Mutations in an antibody Fv against a bacterial DUF86 domain-containing protein

The target was a bacterial DUF86 domain-containing protein, with the sequence: MNPDIVLNKIEVIRRCLSRIEEEYANDDRNLQNFTKQDSIILNLQRCCEASIDLAMHAVSELQVGVPQTSRDAFDILLSQGIIDEKLAGNMKAMVGFRNIAAHDYQAVQLEILKAILNKHLADFIAFTNALKKFASS

The starting antibody Fv, numbered sequentially along each chain, was: VH: QVQLVQSGAEVKKPGSSVKVSCKASGYIFTFYDIHWVRQAPGQGLEWIGVIEPFVGDTAYNQKFKGRATITADKSTSTAYMELSSLRSEDTAVYYCAREGYDESGSSIGLDVWGQGTLVTVSS VL: QIQLTQSPSSLSASVGDRVTITCSASSSVNDIYWYQQKPGKAPKAWIYKTSNLQSGVPSRFSGSGSGTDYTLTISSLQPEDFATYYCQQQFLRSFTFGGGTKVEIK

Here is the predicted structure of the unmutated complex.
Amino acid sequence: MNPDIVLNKIEVIRRCLSRIEEEYANDDRNLQNFTKQDSIILNLQRCCEASIDLAMHAVSELQVGVPQTSRDAFDILLSQGIIDEKLAGNMKAMVGFRNIAAHDYQAVQLEILKAILNKHLADFIAFTNALKKFASS
Amino acid sequence: QVQLVQSGAEVKKPGSSVKVSCKASGYIFTFYDIHWVRQAPGQGLEWIGVIEPFVGDTAYNQKFKGRATITADKSTSTAYMELSSLRSEDTAVYYCAREGYDESGSSIGLDVWGQGTLVTVSS
Amino acid sequence: QIQLTQSPSSLSASVGDRVTITCSASSSVNDIYWYQQKPGKAPKAWIYKTSNLQSGVPSRFSGSGSGTDYTLTISSLQPEDFATYYCQQQFLRSFTFGGGTKVEIK
């Protein structure tokens, strides 16, 4: 896998996580500030997009199938042992959030956003770690 | 064997800078984040920051932003932490430590530590 | 920013005693990590993800908790368990340590 492509996508993911950390500061009360909420959602959307792009690139280096959807890319990575079942399921759920944030912003539910911020930001880091190992093999 | 070996003790004057090195061996340097943690005499552990050596991305404790700079050299498998504008309160043992990961990429904490570097700041 | 408060700050106990150390977070965290430090030595990773023992850690140690309240327990204290124990949490890449609990053996 081309290291420069992997480096670029991991850098985007980590920058987005840094912006989310700065604005959210692990405190749900910051979601009451609409400027912070919008920044958090935008950066989470960008984080999802970079993760999808990284997954699609990794799958393009494999000769085991052609993904029909963004979610298919994560299933292929699972079938190849690059990510585990829990991480694949969580990353596929992030495709759903990205679609809502990108195409129907007013449908973004605050309780879903809170759940992502509290429990699932680390999944992006775990995904980058898995792809670093794959890219280096 | 996995190990982190740090540079030797330093004595510094207030207002100067110190740069501590941390050389990694026994594993693939770019696969693991390197953290810096300090401990003042008789005190607890204080996190300074982290570097991810594959992309060179860093994060810092807000207390040290503007004074701490963490870098890595992939060609020598060495991480560095530089602290500027030193004060007597910066007298501490400075540790580097590697963050380990399980097979799913989730953290198992700081699993390998350097021996520590004493930095003494006195006039 | 999350603060971790450890209790007690120090304790003395006899060999064979059950010892419990607490770590309380200012807001809910997903997991707590524990480190053992002996005087003049670097810390050692001890427990990860709340309840998992690092390699080589004796089975008399255990960790538990959720939300804001976490514990480290030594079921039967041994002389080699004299140390300071630190809890730690992480949010993304940022780490926070508790103030430590010093365990002294009588």

Every structure and binding outcome below was a computed prediction, and none was measured.

The first mutant combined heavy-chain G105M + light-chain L92F. In the starting design, which served as the parent, heavy-chain Gly105 made a backbone hydrogen bond to target Asn129, and light-chain Leu92 lay against target Leu17, Glu21, Leu121 and Ile125. For this pair, the model expected binding to fall steeply. It could not place the mutant reliably on the target, so there were no new contacts to interpret. Both mutations added bulk where the chains already met, which made crowding a plausible cause, though either could have been responsible.

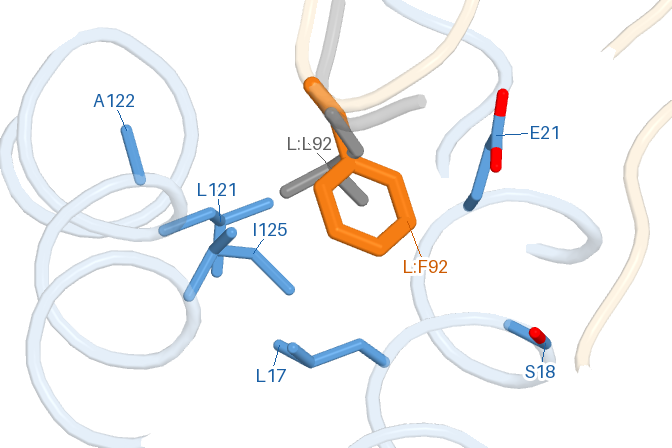
Light-chain L92F beside target Leu17, Glu21, Leu121 and Ile125, with the old side chain in gray, the new one in orange and target residues in blue. Here and below, any dashes link polar atoms that lie close in one sampled model; the text follows the consensus of the predictions, so the two can differ.

The second mutant carried heavy-chain Y101R + light-chain S94D. Tyr101, in CDR-H3, rested on target Asn129, while Ser94, in CDR-L3, hydrogen-bonded to target Glu21. This variant was predicted to be a much weaker binder than the parent, and its bound position was uncertain. An aspartate in place of the serine would have set one carboxylate against another, probably turning a hydrogen bond into a repulsion. The share owed to the arginine could not be separated.

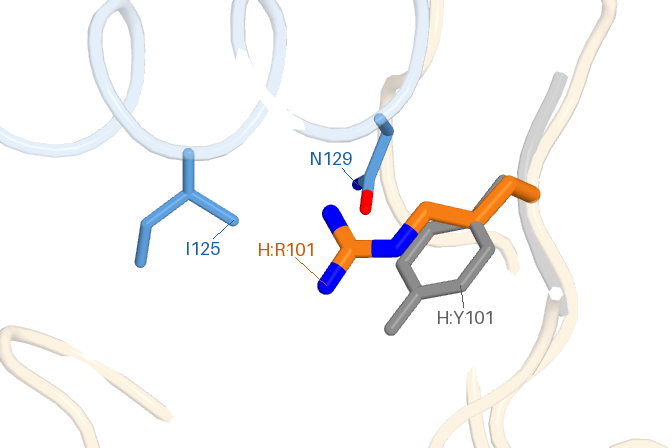
Heavy-chain Y101R, laid onto the parent's pose, near target Ile125 and Asn129.

Next came heavy-chain F54M + light-chain R93Q. Phe54, in CDR-H2, covered target Val6, Leu7, Ile10 and Lys132. Light-chain Arg93 hydrogen-bonded to target Ser18 but also sat close to the like charge of target Arg14. The modeled interface was judged likely to be far worse than the parent's, and no dependable complex emerged. Glutamine should have eased the charge conflict, so suspicion fell on the loss of a rigid ring from a largely hydrophobic patch, although the pair did not isolate that effect.

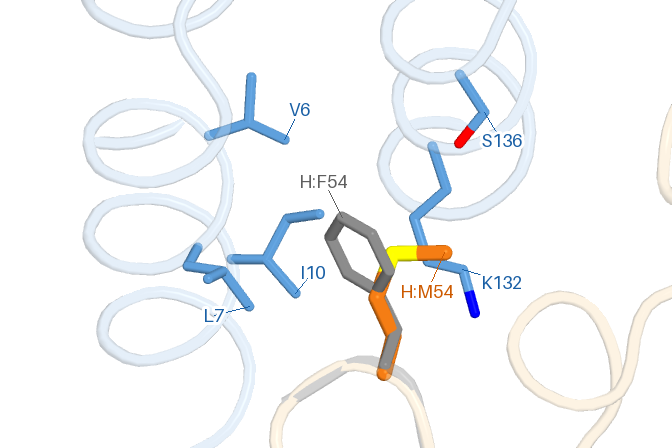
Heavy-chain F54M, superimposed on the parent's pose, with target Val6, Leu7, Ile10 and Lys132.

The fourth mutant was heavy-chain T30Q + V55I. Thr30, in CDR-H1, only grazed target Lys132, and Val55, in CDR-H2, sat against target Leu7 and Ile10. As a result of these mutations, predicted affinity roughly held, and the parent was kept. Gln30 found no lasting partner, and Ile55 contacted target Glu11 and Arg14 instead of the valine's neighbors. Elsewhere, heavy-chain Phe54 lost touch with target Val6, as did heavy-chain Asp57 with target Arg14. The interface seemed to absorb a slightly larger branched side chain by rearranging, with no net benefit.

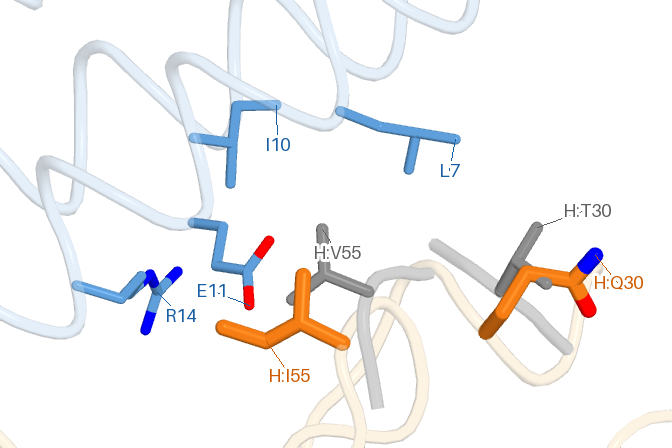
Heavy-chain T30Q + V55I, shown with target Leu7, Ile10, Glu11 and Arg14.

The fifth mutant joined heavy-chain D33W + light-chain L92V. Asp33, in CDR-H1, formed a salt bridge with target Arg14, and Leu92 occupied the patch around target Leu17, Leu121 and Ile125. In this variant, the association with the target was computed to be far weaker than in the parent. No trustworthy structure was available to show why. Tryptophan could not have kept the salt bridge, and the shorter valine may have left the hydrophobic patch underfilled, so both mutations were possible causes.

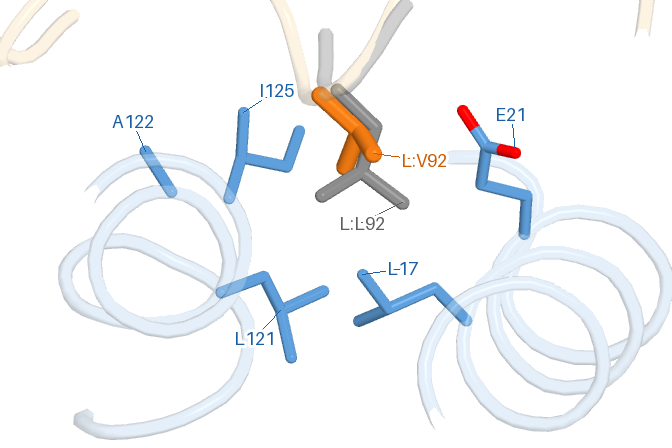
Light-chain L92V among target Leu17, Glu21, Leu121 and Ile125.

Heavy-chain D33Y + S104K again replaced the aspartate paired with target Arg14, along with a CDR-H3 serine that lightly brushed target Asp84, Leu87 and Ala126. The substitutions were predicted to reduce affinity greatly, and the model settled on no clear binding mode. A lysine near target Asp84 might have looked attractive, but any benefit was evidently outweighed. Both mutants with an aromatic residue at heavy-chain position 33 had now fared badly, which suggested, without proving, that the small acidic side chain mattered.

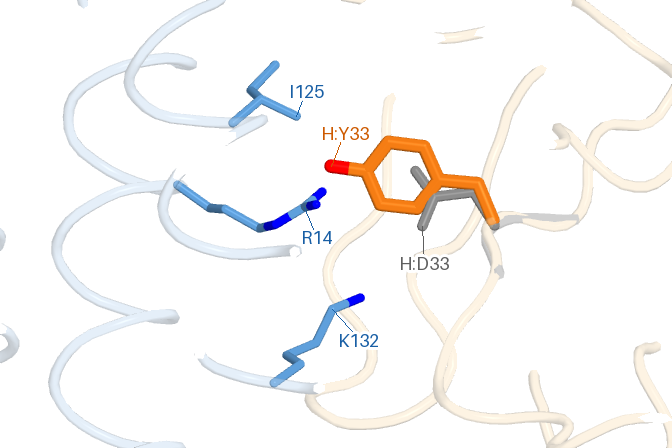
Heavy-chain D33Y, laid onto the parent's pose, with target Arg14, Ile125 and Lys132.

The seventh mutant was heavy-chain F54L + light-chain F91R. Phe54 lay over the target helix bearing Val6, Leu7 and Ile10, while Phe91, in CDR-L3, touched target Glu21, Tyr24, Asn26 and Leu121. For these two mutations, the model expected a large drop in binding. The mutant could not be positioned with confidence. It had given up an aromatic ring in each chain, and the likely reading was that a smaller leucine, a charged arginine or both failed to replace the packing those rings supplied.

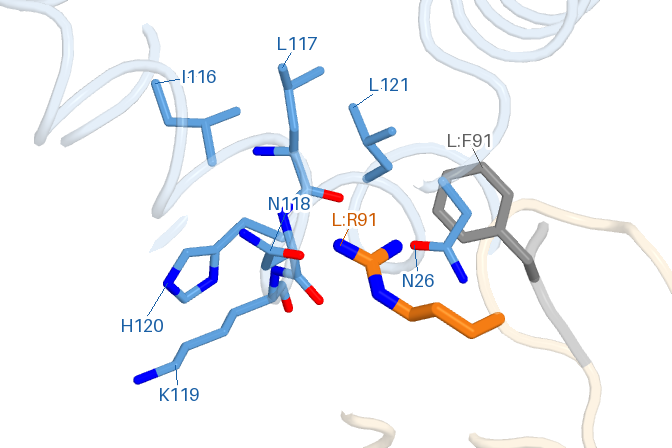
Light-chain F91R, overlaid on the parent's pose, near target Asn26, Leu117, Asn118 and Leu121.

The eighth mutant carried heavy-chain V55Y alone, changing the valine that lay against target Leu7 and Ile10. It was predicted to be a far weaker binder than the parent, with no well-defined bound arrangement. Here the loss belonged to a single mutation. Since isoleucine had been tolerated at this position, the site probably had room for a compact aliphatic side chain but not for a long ring ending in a hydroxyl.

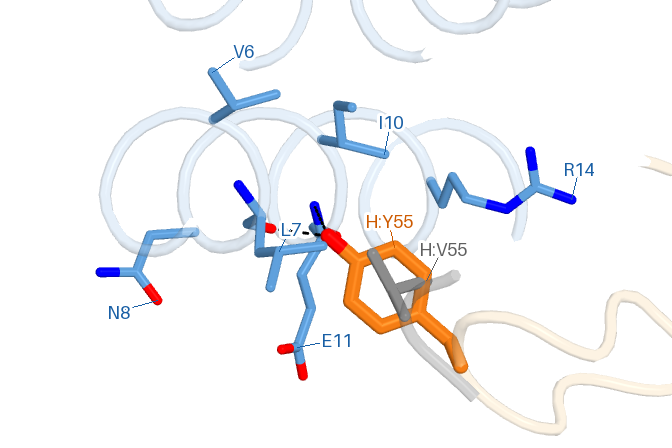
Heavy-chain V55Y beside target Leu7, Ile10, Glu11 and Arg14.

In heavy-chain Y101W + light-chain L92E, the residues replaced were the tyrosine resting on target Asn129 and the leucine contacting target Leu17, Glu21, Leu121 and Ile125. The computed interface was likely much poorer than that of the parent, and its geometry remained unresolved. Glutamate would have brought a negative charge into nonpolar surroundings and close to target Glu21, a plausible double penalty. The bulkier tryptophan could also have contributed. The starting design remained the parent.

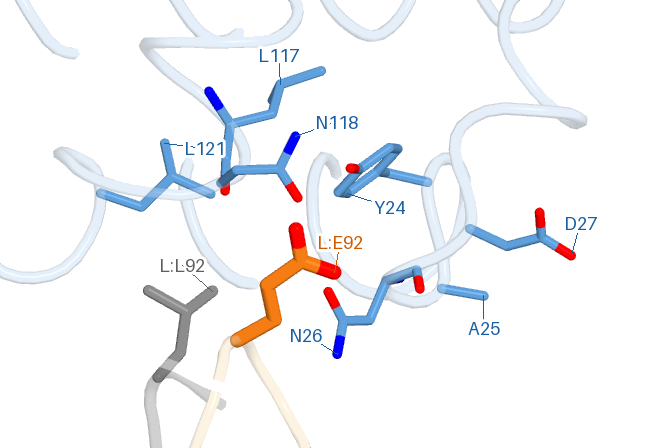
Light-chain L92E, laid onto the parent's pose, with target Tyr24, Asn26, Leu117 and Leu121.

The tenth mutant paired heavy-chain Y101V + light-chain R93F. Tyr101 leaned on target Asn129, and Arg93 held its hydrogen bond to target Ser18 next to the positive charge of target Arg14. As a result of the pair, predicted affinity increased greatly, and this mutant became the parent. Val101 made only glancing contact with target Asn129 and Lys133, whereas Phe93 packed against target Arg14, Leu17, Ser18 and Ile125. Exchanging a charge repulsion for a ring that could lie along arginine and nonpolar side chains offered a reasonable explanation. Neither mutation was tested alone, however, so the smaller heavy-chain residue may have helped too.

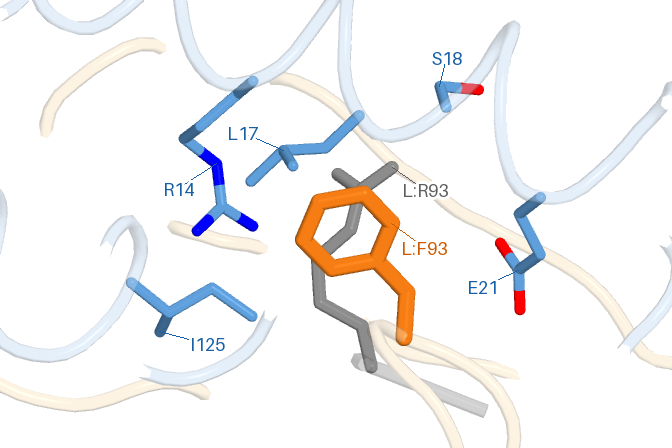
Light-chain R93F with target Arg14, Leu17, Ser18 and Ile125.

On this parent came heavy-chain V101L + light-chain F91Y. Val101 scarcely reached target Asn129 and Lys133, while Phe91 nestled among target Glu21, Tyr24, Asn26 and Leu121. In this variant, the modeled hold on the target was far weaker than in the parent, and neither mutation was kept. Without a reliable complex, contacts could not explain so large a response to such conservative changes. The added hydroxyl may have lacked room or a partner, or the leucine may have disturbed CDR-H3.

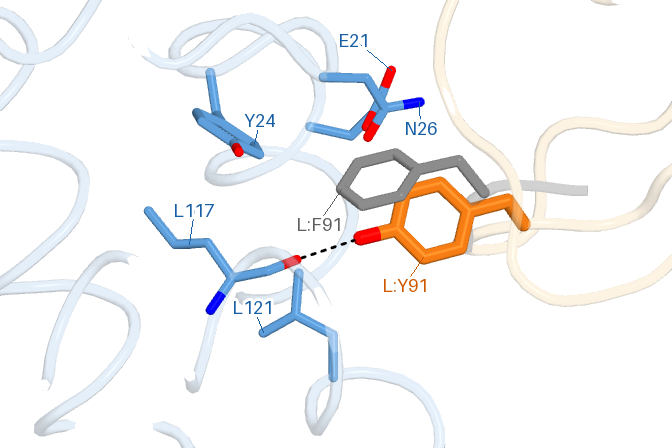
Light-chain F91Y among target Glu21, Tyr24, Asn26 and Leu121.

The twelfth mutant was heavy-chain F31L + S106F. Phe31, in CDR-H1, lay against target Lys133 and Ser136, and Ser106, in CDR-H3, just skimmed target Ala126. The substitutions were predicted to enhance affinity, and both were carried forward. Leu31 contacted target Lys132 and Lys133, Phe106 spread over target Ala122, Asp123 and Ala126, and heavy-chain Ser104 gained a hydrogen bond to target Asp84. Alanines leave a helix face open to a large ring, so covering that surface may have helped, though the gain belonged to the pair.

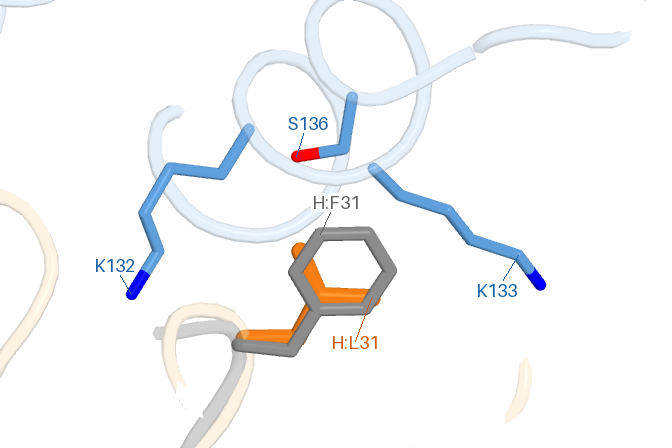
Heavy-chain F31L beside target Lys132, Lys133 and Ser136.

Heavy-chain D57F changed a CDR-H2 aspartate that, in the current parent, formed a salt bridge with target Arg14. For this mutation, the model expected binding to rise, and the mutant became the parent. Phe57 packed against target Arg14 and Ser18. In addition, heavy-chain Asp33 recovered its salt bridge with target Arg14, heavy-chain Val55 regained target Leu7, and heavy-chain Thr30 made a backbone hydrogen bond to target Lys132. Giving up a salt bridge was probably affordable because another aspartate took over the charge pairing while the ring added packing.

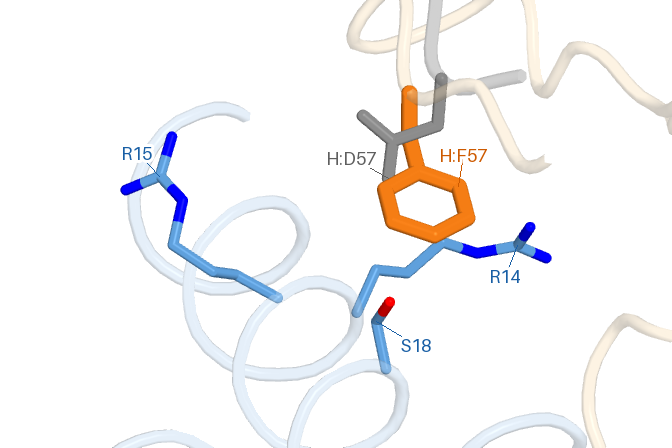
Heavy-chain D57F with target Arg14, Arg15 and Ser18.

Heavy-chain F54W enlarged the ring that covered target Val6, Leu7, Ile10 and Lys132. In predicted binding, this variant was about the same as the parent, which was retained. Trp54 touched the same target residues, so its extra area apparently bought nothing. Together with the methionine and leucine mutants, this was consistent with a preference for an aromatic residue here, although each of those had carried a second mutation.

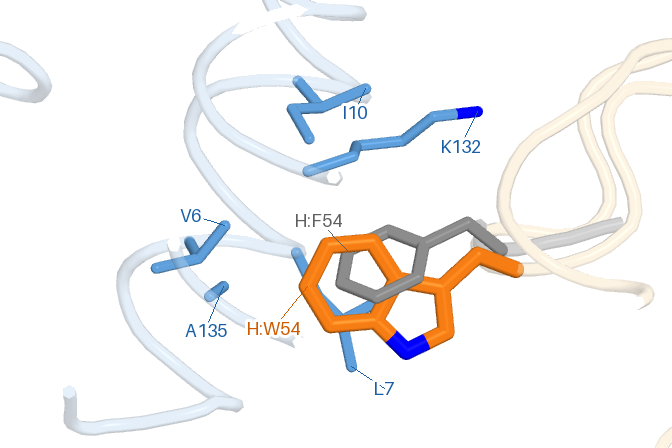
Heavy-chain F54W against target Val6, Leu7, Ile10 and Lys132.

The best design overall carried heavy-chain F31L + D57F + Y101V + S106F and light-chain R93F, and it was predicted to bind far better than the start, with a confidently modeled interface. Its sequence was: VH: QVQLVQSGAEVKKPGSSVKVSCKASGYIFTLYDIHWVRQAPGQGLEWIGVIEPFVGFTAYNQKFKGRATITADKSTSTAYMELSSLRSEDTAVYYCAREGVDESGFSIGLDVWGQGTLVTVSS VL: QIQLTQSPSSLSASVGDRVTITCSASSSVNDIYWYQQKPGKAPKAWIYKTSNLQSGVPSRFSGSGSGTDYTLTISSLQPEDFATYYCQQQFLFSFTFGGGTKVEIK

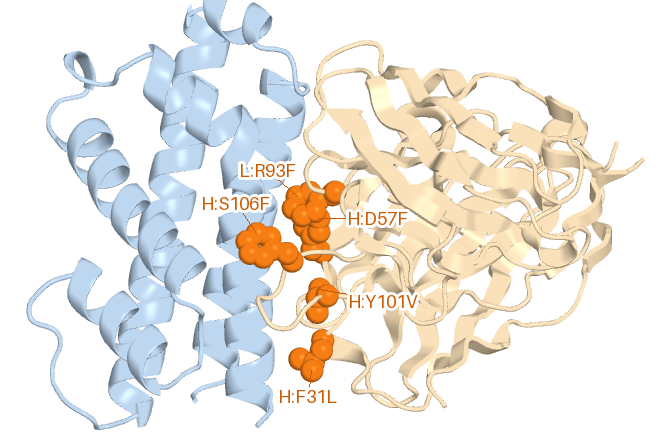
The whole final complex, with the target in pale blue, the binder in pale orange and the side chains that differ from the start as orange spheres.

Against this target, the predictions favored nonpolar side chains fitted closely to a mostly helical surface. In the heavy chain, that meant an aromatic ring at position 54 and a compact aliphatic residue at 55, over target Leu7 and Ile10. Phenylalanine at heavy-chain 106, over target Ala122 and Ala126, was favored in company with heavy-chain Leu31. In the light chain, Phe91, Leu92 and Phe93 covered the surface around target Leu17, Leu121 and Ile125, the last arriving together with heavy-chain Val101. Target Arg14 was best served by an acidic partner at heavy-chain 33 and by rings at heavy-chain 57 and light-chain 93. The favored design also kept polar links from heavy-chain Glu52 to target Lys132, heavy-chain Gly105 to target Asn129, and light-chain Ser94 to target Glu21.

The predictions argued most directly against tyrosine at heavy-chain 55. On the less certain evidence of paired mutations, they also disfavored bulk at heavy-chain 33 or 105, loss of the ring at heavy-chain 54, replacement of light-chain Phe91 or Leu92, and like charges placed beside target Arg14 or Glu21.